# Antibody substitutions against a Lysobacter protein

The target is a carboxypeptidase regulatory-like domain-containing protein from Lysobacter.

Target sequence: MSSKRLAATLAVMLFGAVSLAQAQSSSGSITGTAVAGDVVNIQGAVTGFHRELKIEKDGKYSVRAVPTGSYIVTVTHADGTQTESAIEVRVGSSARVK

Starting antibody Fv, numbered sequentially along each chain: VH: QVQLQESGPGLVKPSETLSLTCTVSGGSIRGDDYSWGWIRQPPGKGLEWIGSIYDNGVPLYNPSLKSRVTISVDTSKNQFSLKMNSMTAADTAVYYCARLDIRPPNERIKKLTRHFAYWGQGTLVTVSS VL: QSALTQPPSVSGAPGQRVAISCTGSSANIGSGYGVHWYQQLPRTAPKLLIYGNSIRASGVPDRFSGSQSGTSASLVITGLQPEDEADYFCQSYIFSVLALVFGTGTKVTVL

Predicted starting complex, target first:
């Protein structure tokens, strides 16, 4: 690895660390279970937070450093059907998608 | 059949808080296939969505009104409510409550649809000193 | 962020066809969540007419039809009747802000 790549890597990690520290002071997490082939979409109204997860194995999923607020979690199954959950993320808590 | 009825004062003074309640009858406020909305209409003008709430208490708000709106739900009373702070003459309107039906995707529409299937009759709220 | 655009008014004689446009953007109509239509008779609450672009609500006559293409939608009334004189509103969804949005409204006049 050249010294230029090491410096760029360190700068990216420093910006990432600052961003994560601020999110953790007013953030929580979202958890749920899904099956292989599901696409989990997480959308916040106020925060602008958006995340899309493509589920490759049956089991639990977790999204951390989620800003506090109201969210819609939409699960699209492999057959094209969808479910929707409304959840509230609070400081330091794990909001569970039913 | 599900019915919705708005109740609350018809007159609010400027700068004060509007408080309205919607009572749901003929069906339960609890359910996964719908949420509960507030919509207003100034006299002679169009419809404006204020916000909606799910039976678990999670609200969604119109971004332009969010700073002064609070929507809440009381499932034990089969009711949901609207509070809107800092009322002005521009807030004079008919206020409706409605059920927002969330319908699953099908071969024609691949995403959940969200439409207001049942409406209350509306209540006029006038903001006047 | 702004309301969906509808013509302020359209008119037709009894038996004629009228069409009401509803124009939005890729962020709302164009994102595939469907367009819904409401009829509001004078001094009454709105009533659901069409949902999911083209599905008639229970009891709505088949002379009402809806469609969506790109970032626009249309409500068509064929065989126009005097009782169709009302205001008509379209409605869509903006997923990026989880917000519902109505059109500006169209008054249908029966001549």
């Amino acid at each position: 690895m050249s010294s230029k790549r090491l410096a760029a890597t360190l700068a990216v990690m420093l910006f990432g660390a600052v961003s994560l520290a601020q999110a953790q002071s007013s953030s929580g997490s979202i958890t749920g279970t899904a099956v292989a082939g599901d696409v989990v979409n997480i959308q916040g109204a106020v925060t602008g937070f958006h995340r899309e997860l493509k589920i490759e194995k049956d089991g639990k999923y977790s999204v951390r450093a989620v800003p506090t607020g109201s969210y819609i979690v939409t699960v699209t199954h492999a057959d094209g059907t969808q479910t929707e959950s409304a959840i509230e993320v609070r400081v330091g808590s794990s909001a569970r998608v039913k | 059949q599900v019915q919705l009825q708005e109740s609350g004062p018809g007159l609010v003074k400027p700068s004060e808080t509007l408080s309205l309640t919607c009572t749901v009858s003929g069906g339960s406020i609890r359910g996964d296939d719908y949420s509960w909305g507030w919509i207003r209409q100034p006299p002679g003008k169009g419809l404006e969505w204020i916000g909606s709430i799910y039976d678990n208490g999670v609200p969604l708000y119109n971004p332009s009104l969010k700073s002064r709106v609070t929507i809440s739900v009381d499932t034990s009373k089969n009711q949901f409510s609207l509070k809107m702070n800092s009322m002005t003459a521009a807030d004079t309107a008919v206020y409706y409550c409605a059920r927002l039906d969330i319908r699953p995707p099908n071969e024609r529409i691949k995403k959940l649809t969200r439409h207001f299937a049942y409406w209350g009759q509306g209540t006029l709220v006038t903001v006047s000193s | 962020q702004s309301a969906l655009t509808q013509p302020p008014s359209v008119s037709g004689a009894p038996g004629q066809r009228v069409a009401i446009s509803c124009t939005g953007s890729s962020a709302n109509i164009g994102s595939g969540y469907g367009v819904h239509w409401y009829q509001q008779l004078p001094r009454t609450a709105p009533k659901l007419l069409i949902y999911g672009n083209s599905i008639r609500a229970s009891g709505v006559p088949d002379r009402f039809s809806g469609s969506q293409s790109g970032t626009s939608a249309s409500l068509v009334i064929t065989g126009l009747q005097p009782e169709d004189e009302a205001d008509y509103f379209c409605q869509s969804y903006i997923f990026s802000v989880l917000a519902l949005v109505f059109g500006t409204g169209t008054k249908v006049t029966v001549l």

All structures and binding outcomes here are computed, and none is measured experimentally.

## 1. Heavy-chain position 114

Q: What does heavy-chain R114→P do in CDR-H3?

A: It is predicted to be severely damaging. Arginine forms a salt bridge with target E84, whereas the proline variant cannot be placed reliably on the target. Losing the charge and constraining the backbone could both contribute.

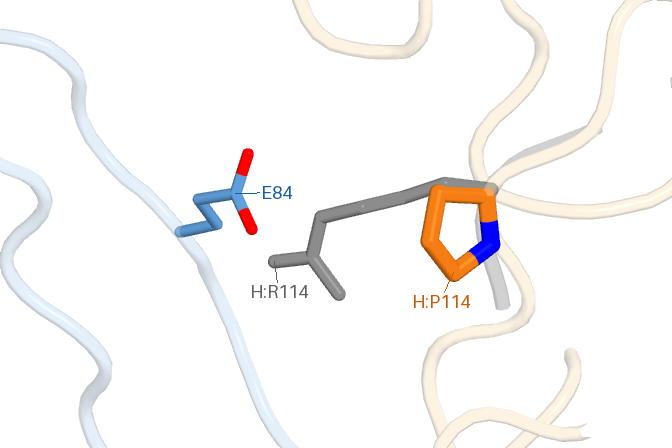
Heavy-chain R114→P overlaid on the earlier pose near E84, with the old side chain gray, the new one orange and target residues blue. Each close-up shows one of several predicted models, with close polar atoms joined by dashes; some don't hold up in repeat predictions, and the text doesn't count them.

## 2. Heavy-chain position 54

Q: How does heavy-chain Y54→L fare in CDR-H2?

A: It is predicted to be tolerated, without displacing the starting design. Tyrosine rests against target I72 and A86 and hydrogen-bonds to E84, while leucine only grazes A86. Contacts also shift elsewhere, and new ones with target T81 and Q82 may offset the losses.

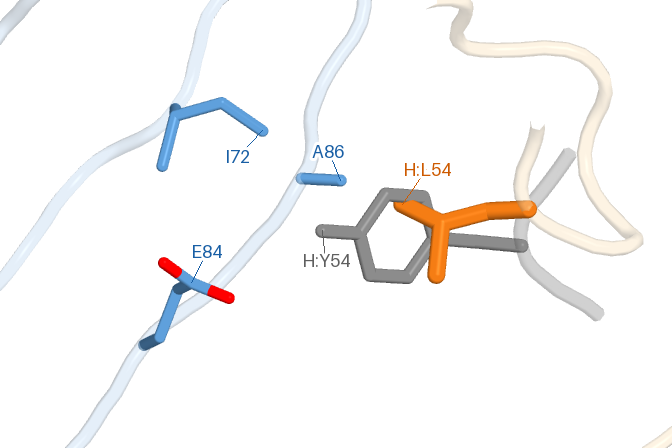
Heavy-chain Y54→L beside target I72, E84 and A86.

## 3. Heavy-chain position 108

Q: What follows from heavy-chain R108→G in CDR-H3?

A: The variant scores above the start and becomes the working design. Neither residue touches the target consistently, so contacts do not explain the gain. Glycine may let the loop bend more comfortably.

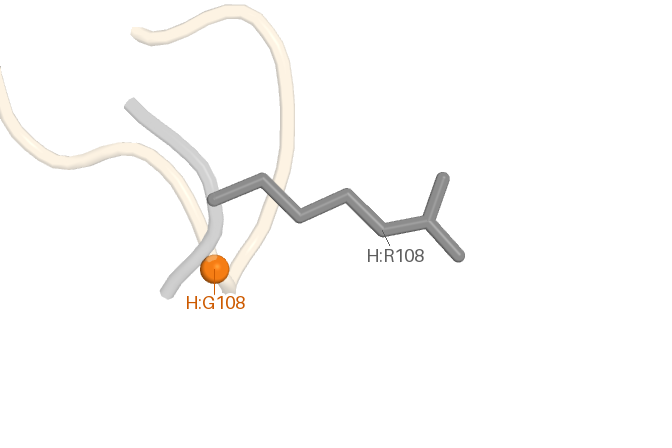
Heavy-chain R108→G, with the old binder overlaid on the new pose and no target residue close enough to draw.

## 4. Light-chain position 95

Q: What happens with light-chain F95→H in CDR-L3?

A: It is predicted to be advantageous and is carried forward. Phenylalanine simply leans on target N41, while histidine hydrogen-bonds to it and lies against Q43. A polar ring plausibly suits these amide side chains better than a hydrocarbon one.

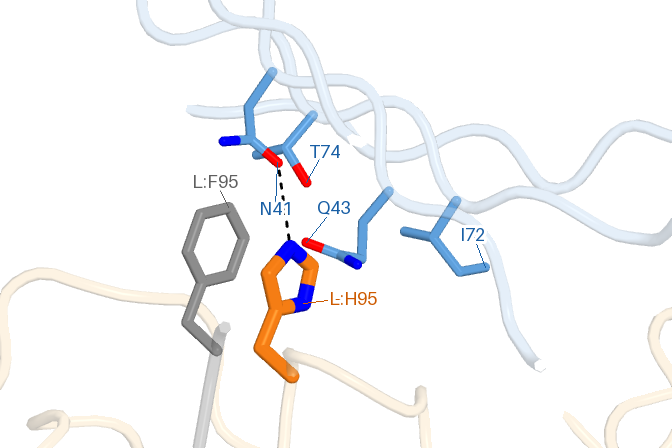
Light-chain F95→H among target N41, Q43, I72 and T74.

## 5. Heavy-chain 102 and 112, light-chain 98

Q: How does heavy-chain I102→L/L112→F fare with light-chain L98→P?

A: The variant scores far below the working design. In CDR-H3, L102 largely withdraws from target E84, although F112 keeps the backbone hydrogen bond to Q82 and adds contact with T74 and T83. In CDR-L3, P98 retains target A45 and I72 but gives up Q43 and G44. Heavy-chain Y54 also leaves target I72. The blame cannot be divided, but a broader footprint at one position evidently guarantees nothing.

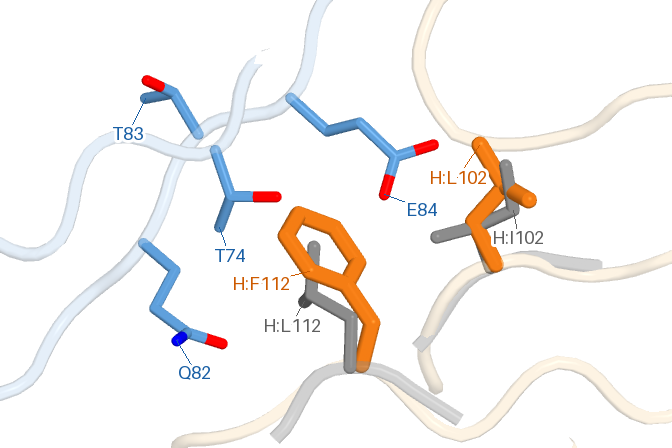
Heavy-chain L112→F/I102→L near target T74, Q82, T83 and E84.

## 6. Heavy-chain positions 32, 102 and 105

Q: What is the effect of heavy-chain D32→T/I102→T/P105→A?

A: The combination is predicted to be tolerated, and the working design stays. Threonine at 32, in CDR-H1, drops the salt bridge to target K98. In CDR-H3, T102 only brushes target E84, and A105 loses proline's contact with Q82. These interactions therefore look dispensable in this setting.

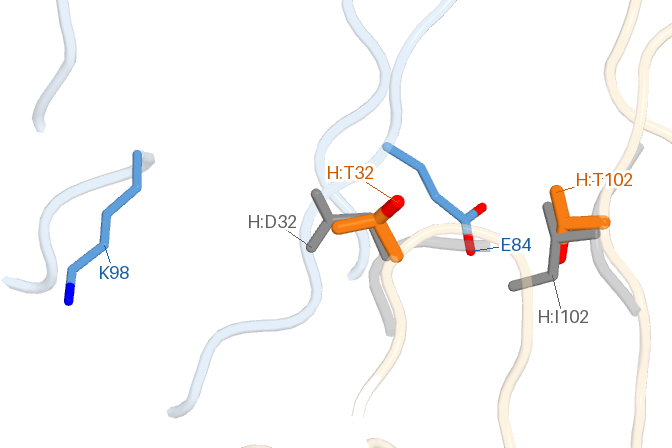
Heavy-chain I102→T/D32→T with target E84 and K98.

## 7. Heavy-chain position 104

Q: Does heavy-chain P104→N matter in CDR-H3?

A: It scores level with the working design and is set aside. Proline makes no lasting target contact, while asparagine hydrogen-bonds to the backbone of target Q82. An exposed hydrogen bond may gain little because it replaces one with water.

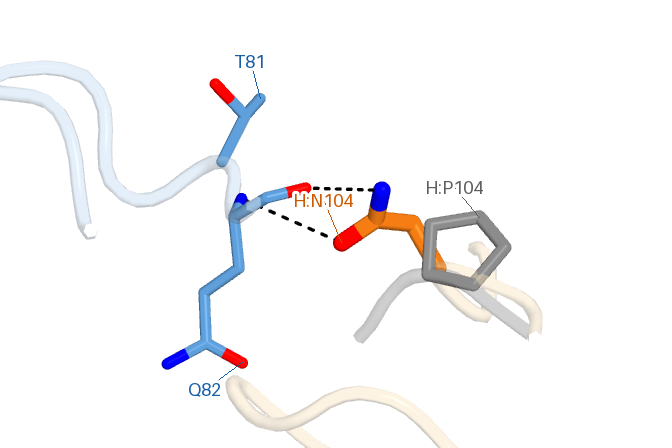
Heavy-chain P104→N near target T81 and Q82.

## 8. Heavy-chain 105 and 114, light-chain 96

Q: What comes of heavy-chain P105→L/R114→Y with light-chain S96→L?

A: The set is predicted to be tolerated but is not adopted. Y114 trades the salt bridge for a hydrogen bond and close contact with target E84, which heavy-chain Y54 now also presses against. L105 loses target Q82, while L96 in CDR-L3 preserves the backbone hydrogen bond to Q43. A neutral donor at 114 can apparently stand in for a positive charge here.

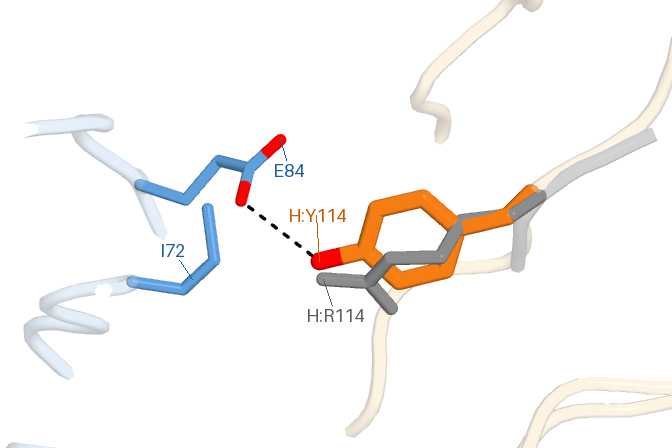
Heavy-chain R114→Y beside target I72 and E84.

## 9. Light-chain position 96

Q: How does light-chain S96→H compare?

A: Its score is about the same, so serine stays. Both residues hydrogen-bond to target Q43 through their own backbone, which probably explains the latitude in side chain. The salt bridge between heavy-chain D32 and target K98 disappears without evident cost.

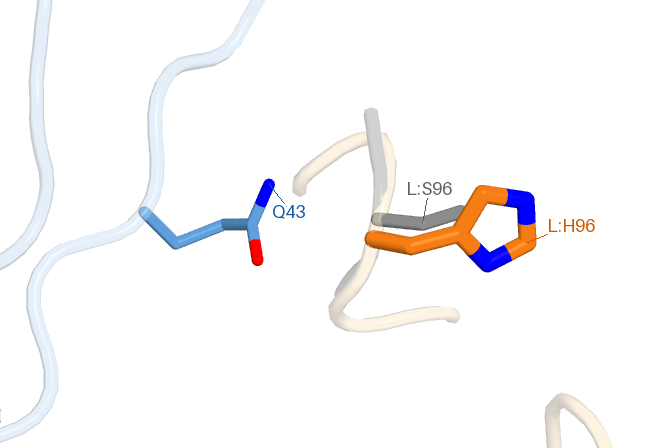
Light-chain S96→H next to target Q43.

## 10. Heavy-chain 54 and 56, light-chain 96

Q: What does heavy-chain Y54→H/N56→T do alongside light-chain S96→L?

A: The combination is predicted to be strongly damaging. In CDR-H2, H54 keeps target A86 but loses I72 and E84, and T56 lacks asparagine's hydrogen bond to the A86 backbone. L96 still holds target Q43, while heavy-chain D32 lets go of K98. Earlier variants tolerate leucine at 54 or 96, so suspicion falls on T56 or the paired CDR-H2 changes, though neither is isolated.

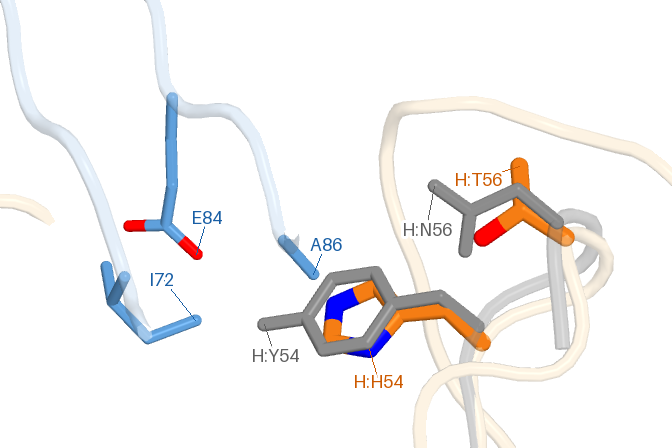
Heavy-chain Y54→H/N56→T with target I72, E84 and A86.

## 11. Heavy-chain position 32

Q: What happens with heavy-chain D32→W in CDR-H1?

A: It scores far below the working design. Tryptophan loses the salt bridge to target K98 and finds no stable partner, and heavy-chain framework residue K66 parts from target V46. Variants 6 and 9 lose that salt bridge harmlessly, so the likelier problem is a bulky ring disturbing the loop or the docking angle.

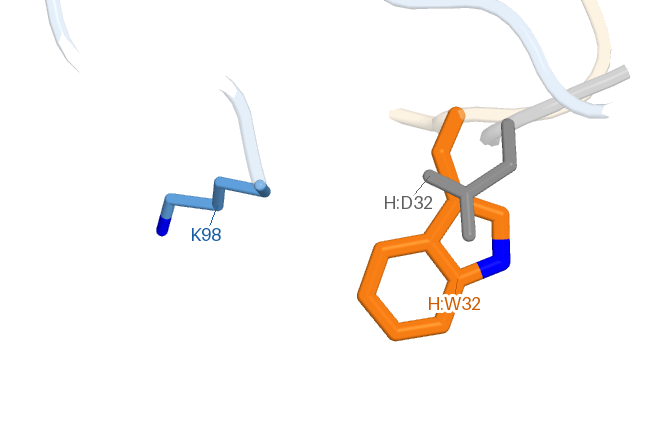
Heavy-chain D32→W near target K98.

## 12. Heavy-chain positions 59, 104 and 114

Q: How does heavy-chain P59→A/P104→N/R114→K fare?

A: The trio is predicted to be advantageous and becomes the working design. K114 maintains the salt bridge to target E84. A59, in CDR-H2, loses a backbone hydrogen bond to target S70, and N104 has no persistent contact this time. Elsewhere, heavy-chain Y54, I109 and L112 settle against target E84, G80 and T74, respectively. The gain may reflect a snugger overall fit, but no single substitution can claim it.

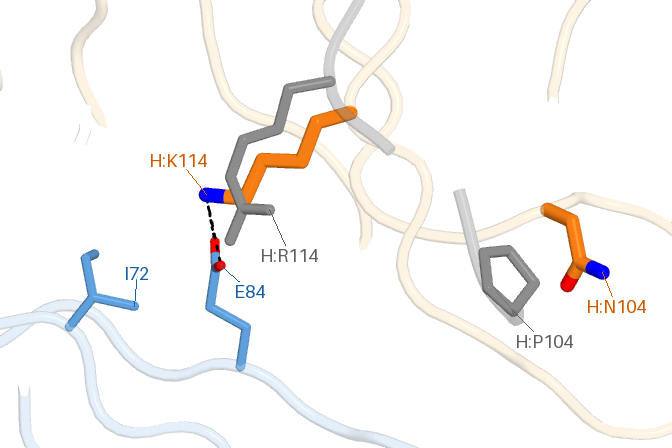
Heavy-chain R114→K/P104→N with target I72 and E84.

## 13. Heavy-chain positions 58, 103 and 114

Q: What follows from heavy-chain V58→L/R103→L/K114→S?

A: Heavy damage is predicted, with no dependable binding arrangement. In the working design, V58 of CDR-H2 sits against target A86 and I87, R103 of CDR-H3 hydrogen-bonds to the Q82 backbone, and K114 pairs with E84. Serine may be too short to reach E84, but either leucine could also be responsible.

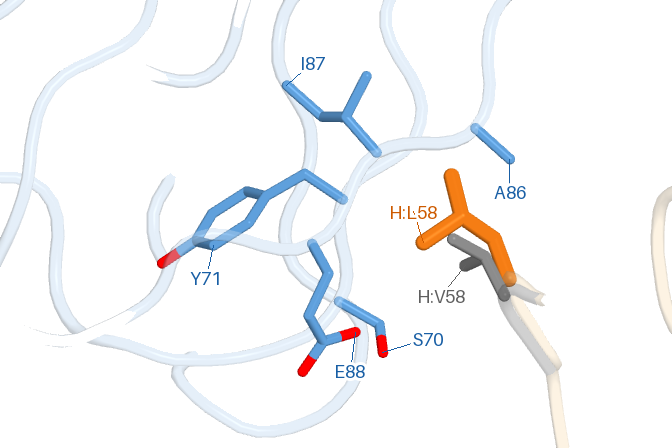
Heavy-chain V58→L overlaid on the earlier pose, near target S70, Y71, A86, I87 and E88.

## 14. Heavy-chain positions 104, 108 and 114

Q: What if heavy-chain N104→P/G108→R/K114→R restores the starting CDR-H3?

A: The variant scores below the working design. R114 still pairs with target E84, and positions 104 and 108 stay clear of the target. Heavy-chain Y54 and I102 lose their snug contact with target E84 and R103 its bond to Q82, although P105 and L112 gain contacts. The substitutions seem to act indirectly, through loop shape.

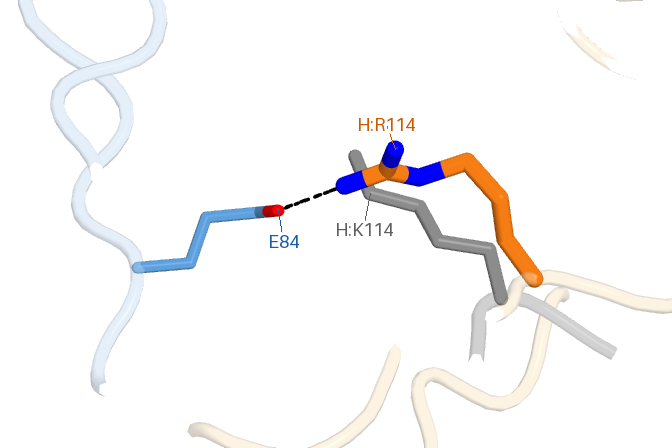
Heavy-chain K114→R beside target E84.

## 15. Heavy-chain 110 and 114, light-chain 96

Q: How does heavy-chain K110→R/K114→F fare with light-chain S96→D?

A: It scores far below the working design, and its position on the target is uncertain. Beforehand, K110 in CDR-H3 bonds backbone to backbone with target Q82, K114 pairs with E84, and the S96 backbone holds Q43. Phenylalanine offers E84 neither a charge nor tyrosine's hydroxyl, a plausible cause that cannot be separated from the other substitutions.

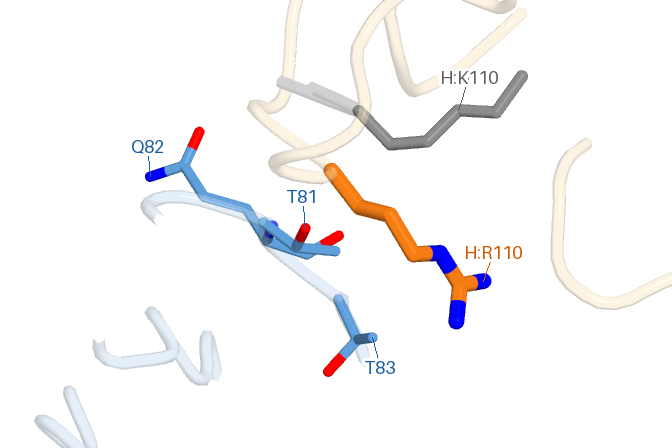
Heavy-chain K110→R overlaid on the earlier pose, near target T81, Q82 and T83.

## 16. Heavy-chain 104 and 108, light-chain 95

Q: What is the effect of heavy-chain N104→P/G108→R with light-chain H95→F?

A: These reversions are predicted to be damaging. F95 touches target N41 and Q43 but cannot keep histidine's hydrogen bond. Positions 104 and 108 again make no lasting contact, while neighboring contacts reshuffle and heavy-chain R103 loses its bond to target Q82. The result agrees with the separate gains from G108 and H95.

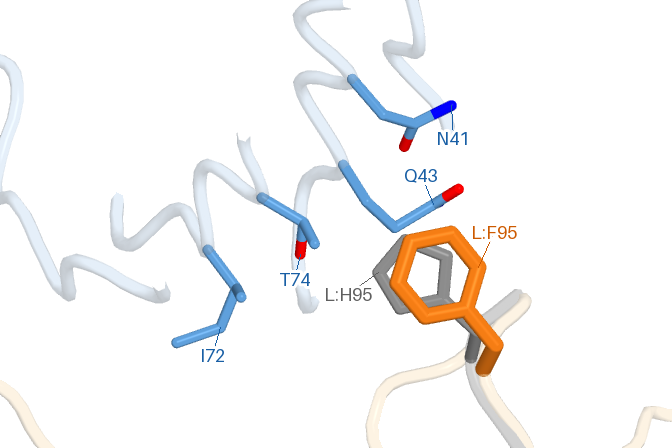
Light-chain H95→F among target N41, Q43, I72 and T74.

## 17. Light-chain position 95

Q: What does light-chain H95→K do?

A: It is predicted to be tolerated, and histidine is retained. Lysine gives up Q43 and the hydrogen bond to N41 on the target, instead lying along N41 and bonding to T74. This position seems to reward a hydrogen-bonding side chain, with some freedom in its partner.

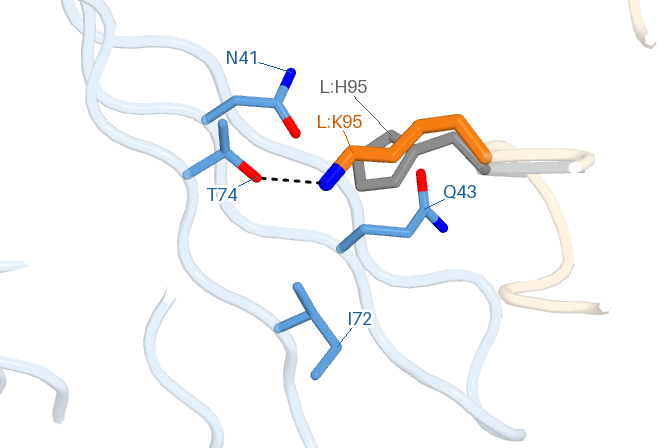
Light-chain H95→K among target N41, Q43, I72 and T74.

## 18. Heavy-chain position 112

Q: What happens with heavy-chain L112→P in CDR-H3?

A: It scores below the working design. Proline still touches target Q82 but loses T74 and the backbone hydrogen bond to Q82, as might be expected of a residue with no backbone NH. Heavy-chain I102 and R103 lose their target contacts too, and new ones from K110 and K111 apparently do not compensate.

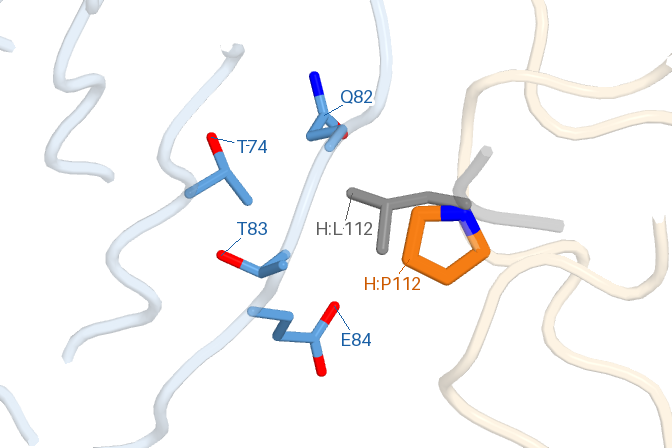
Heavy-chain L112→P near target T74, Q82, T83 and E84.

## The final design and what the target wants

Variant 12 is the best overall, carrying heavy-chain P59→A/P104→N/R108→G/R114→K and light-chain F95→H. It scores far above the start, with a confidently predicted interface.

Final sequence: VH: QVQLQESGPGLVKPSETLSLTCTVSGGSIRGDDYSWGWIRQPPGKGLEWIGSIYDNGVALYNPSLKSRVTISVDTSKNQFSLKMNSMTAADTAVYYCARLDIRNPNEGIKKLTKHFAYWGQGTLVTVSS VL: QSALTQPPSVSGAPGQRVAISCTGSSANIGSGYGVHWYQQLPRTAPKLLIYGNSIRASGVPDRFSGSQSGTSASLVITGLQPEDEADYFCQSYIHSVLALVFGTGTKVTVL

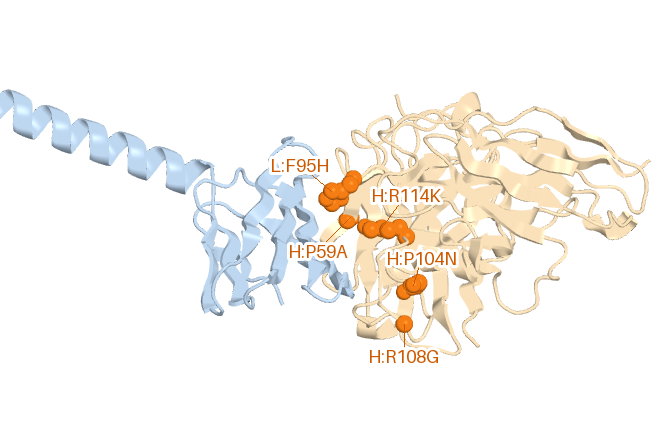
The final complex, with the target pale blue, the binder pale orange and side chains that differ from the start as orange spheres.

The predictions favor a long hydrogen-bond donor at heavy-chain 114 facing target E84: lysine or arginine, with tyrosine tolerated in one combination. They also favor leucine at heavy-chain 112, whose backbone grips target Q82 alongside R103 and K110, and glycine at 108, away from the target.

At light-chain 95, histidine or lysine suits the polar patch around target N41, Q43 and T74. Light-chain 96 works through its backbone and accepts serine, histidine or leucine. Light-chain L98 and heavy-chain Y54, V58 and L60 cover the hydrophobic surface around target I72, A86 and I87, with heavy-chain N56 bonding to the A86 backbone. Of these, 54 also tolerates leucine.

The predictions disfavor proline at heavy-chain 112 or 114 and tryptophan at 32. Serine or phenylalanine at heavy-chain 114, threonine at 56 and proline at light-chain 98 also merit caution, although each appears only in combination with other substitutions.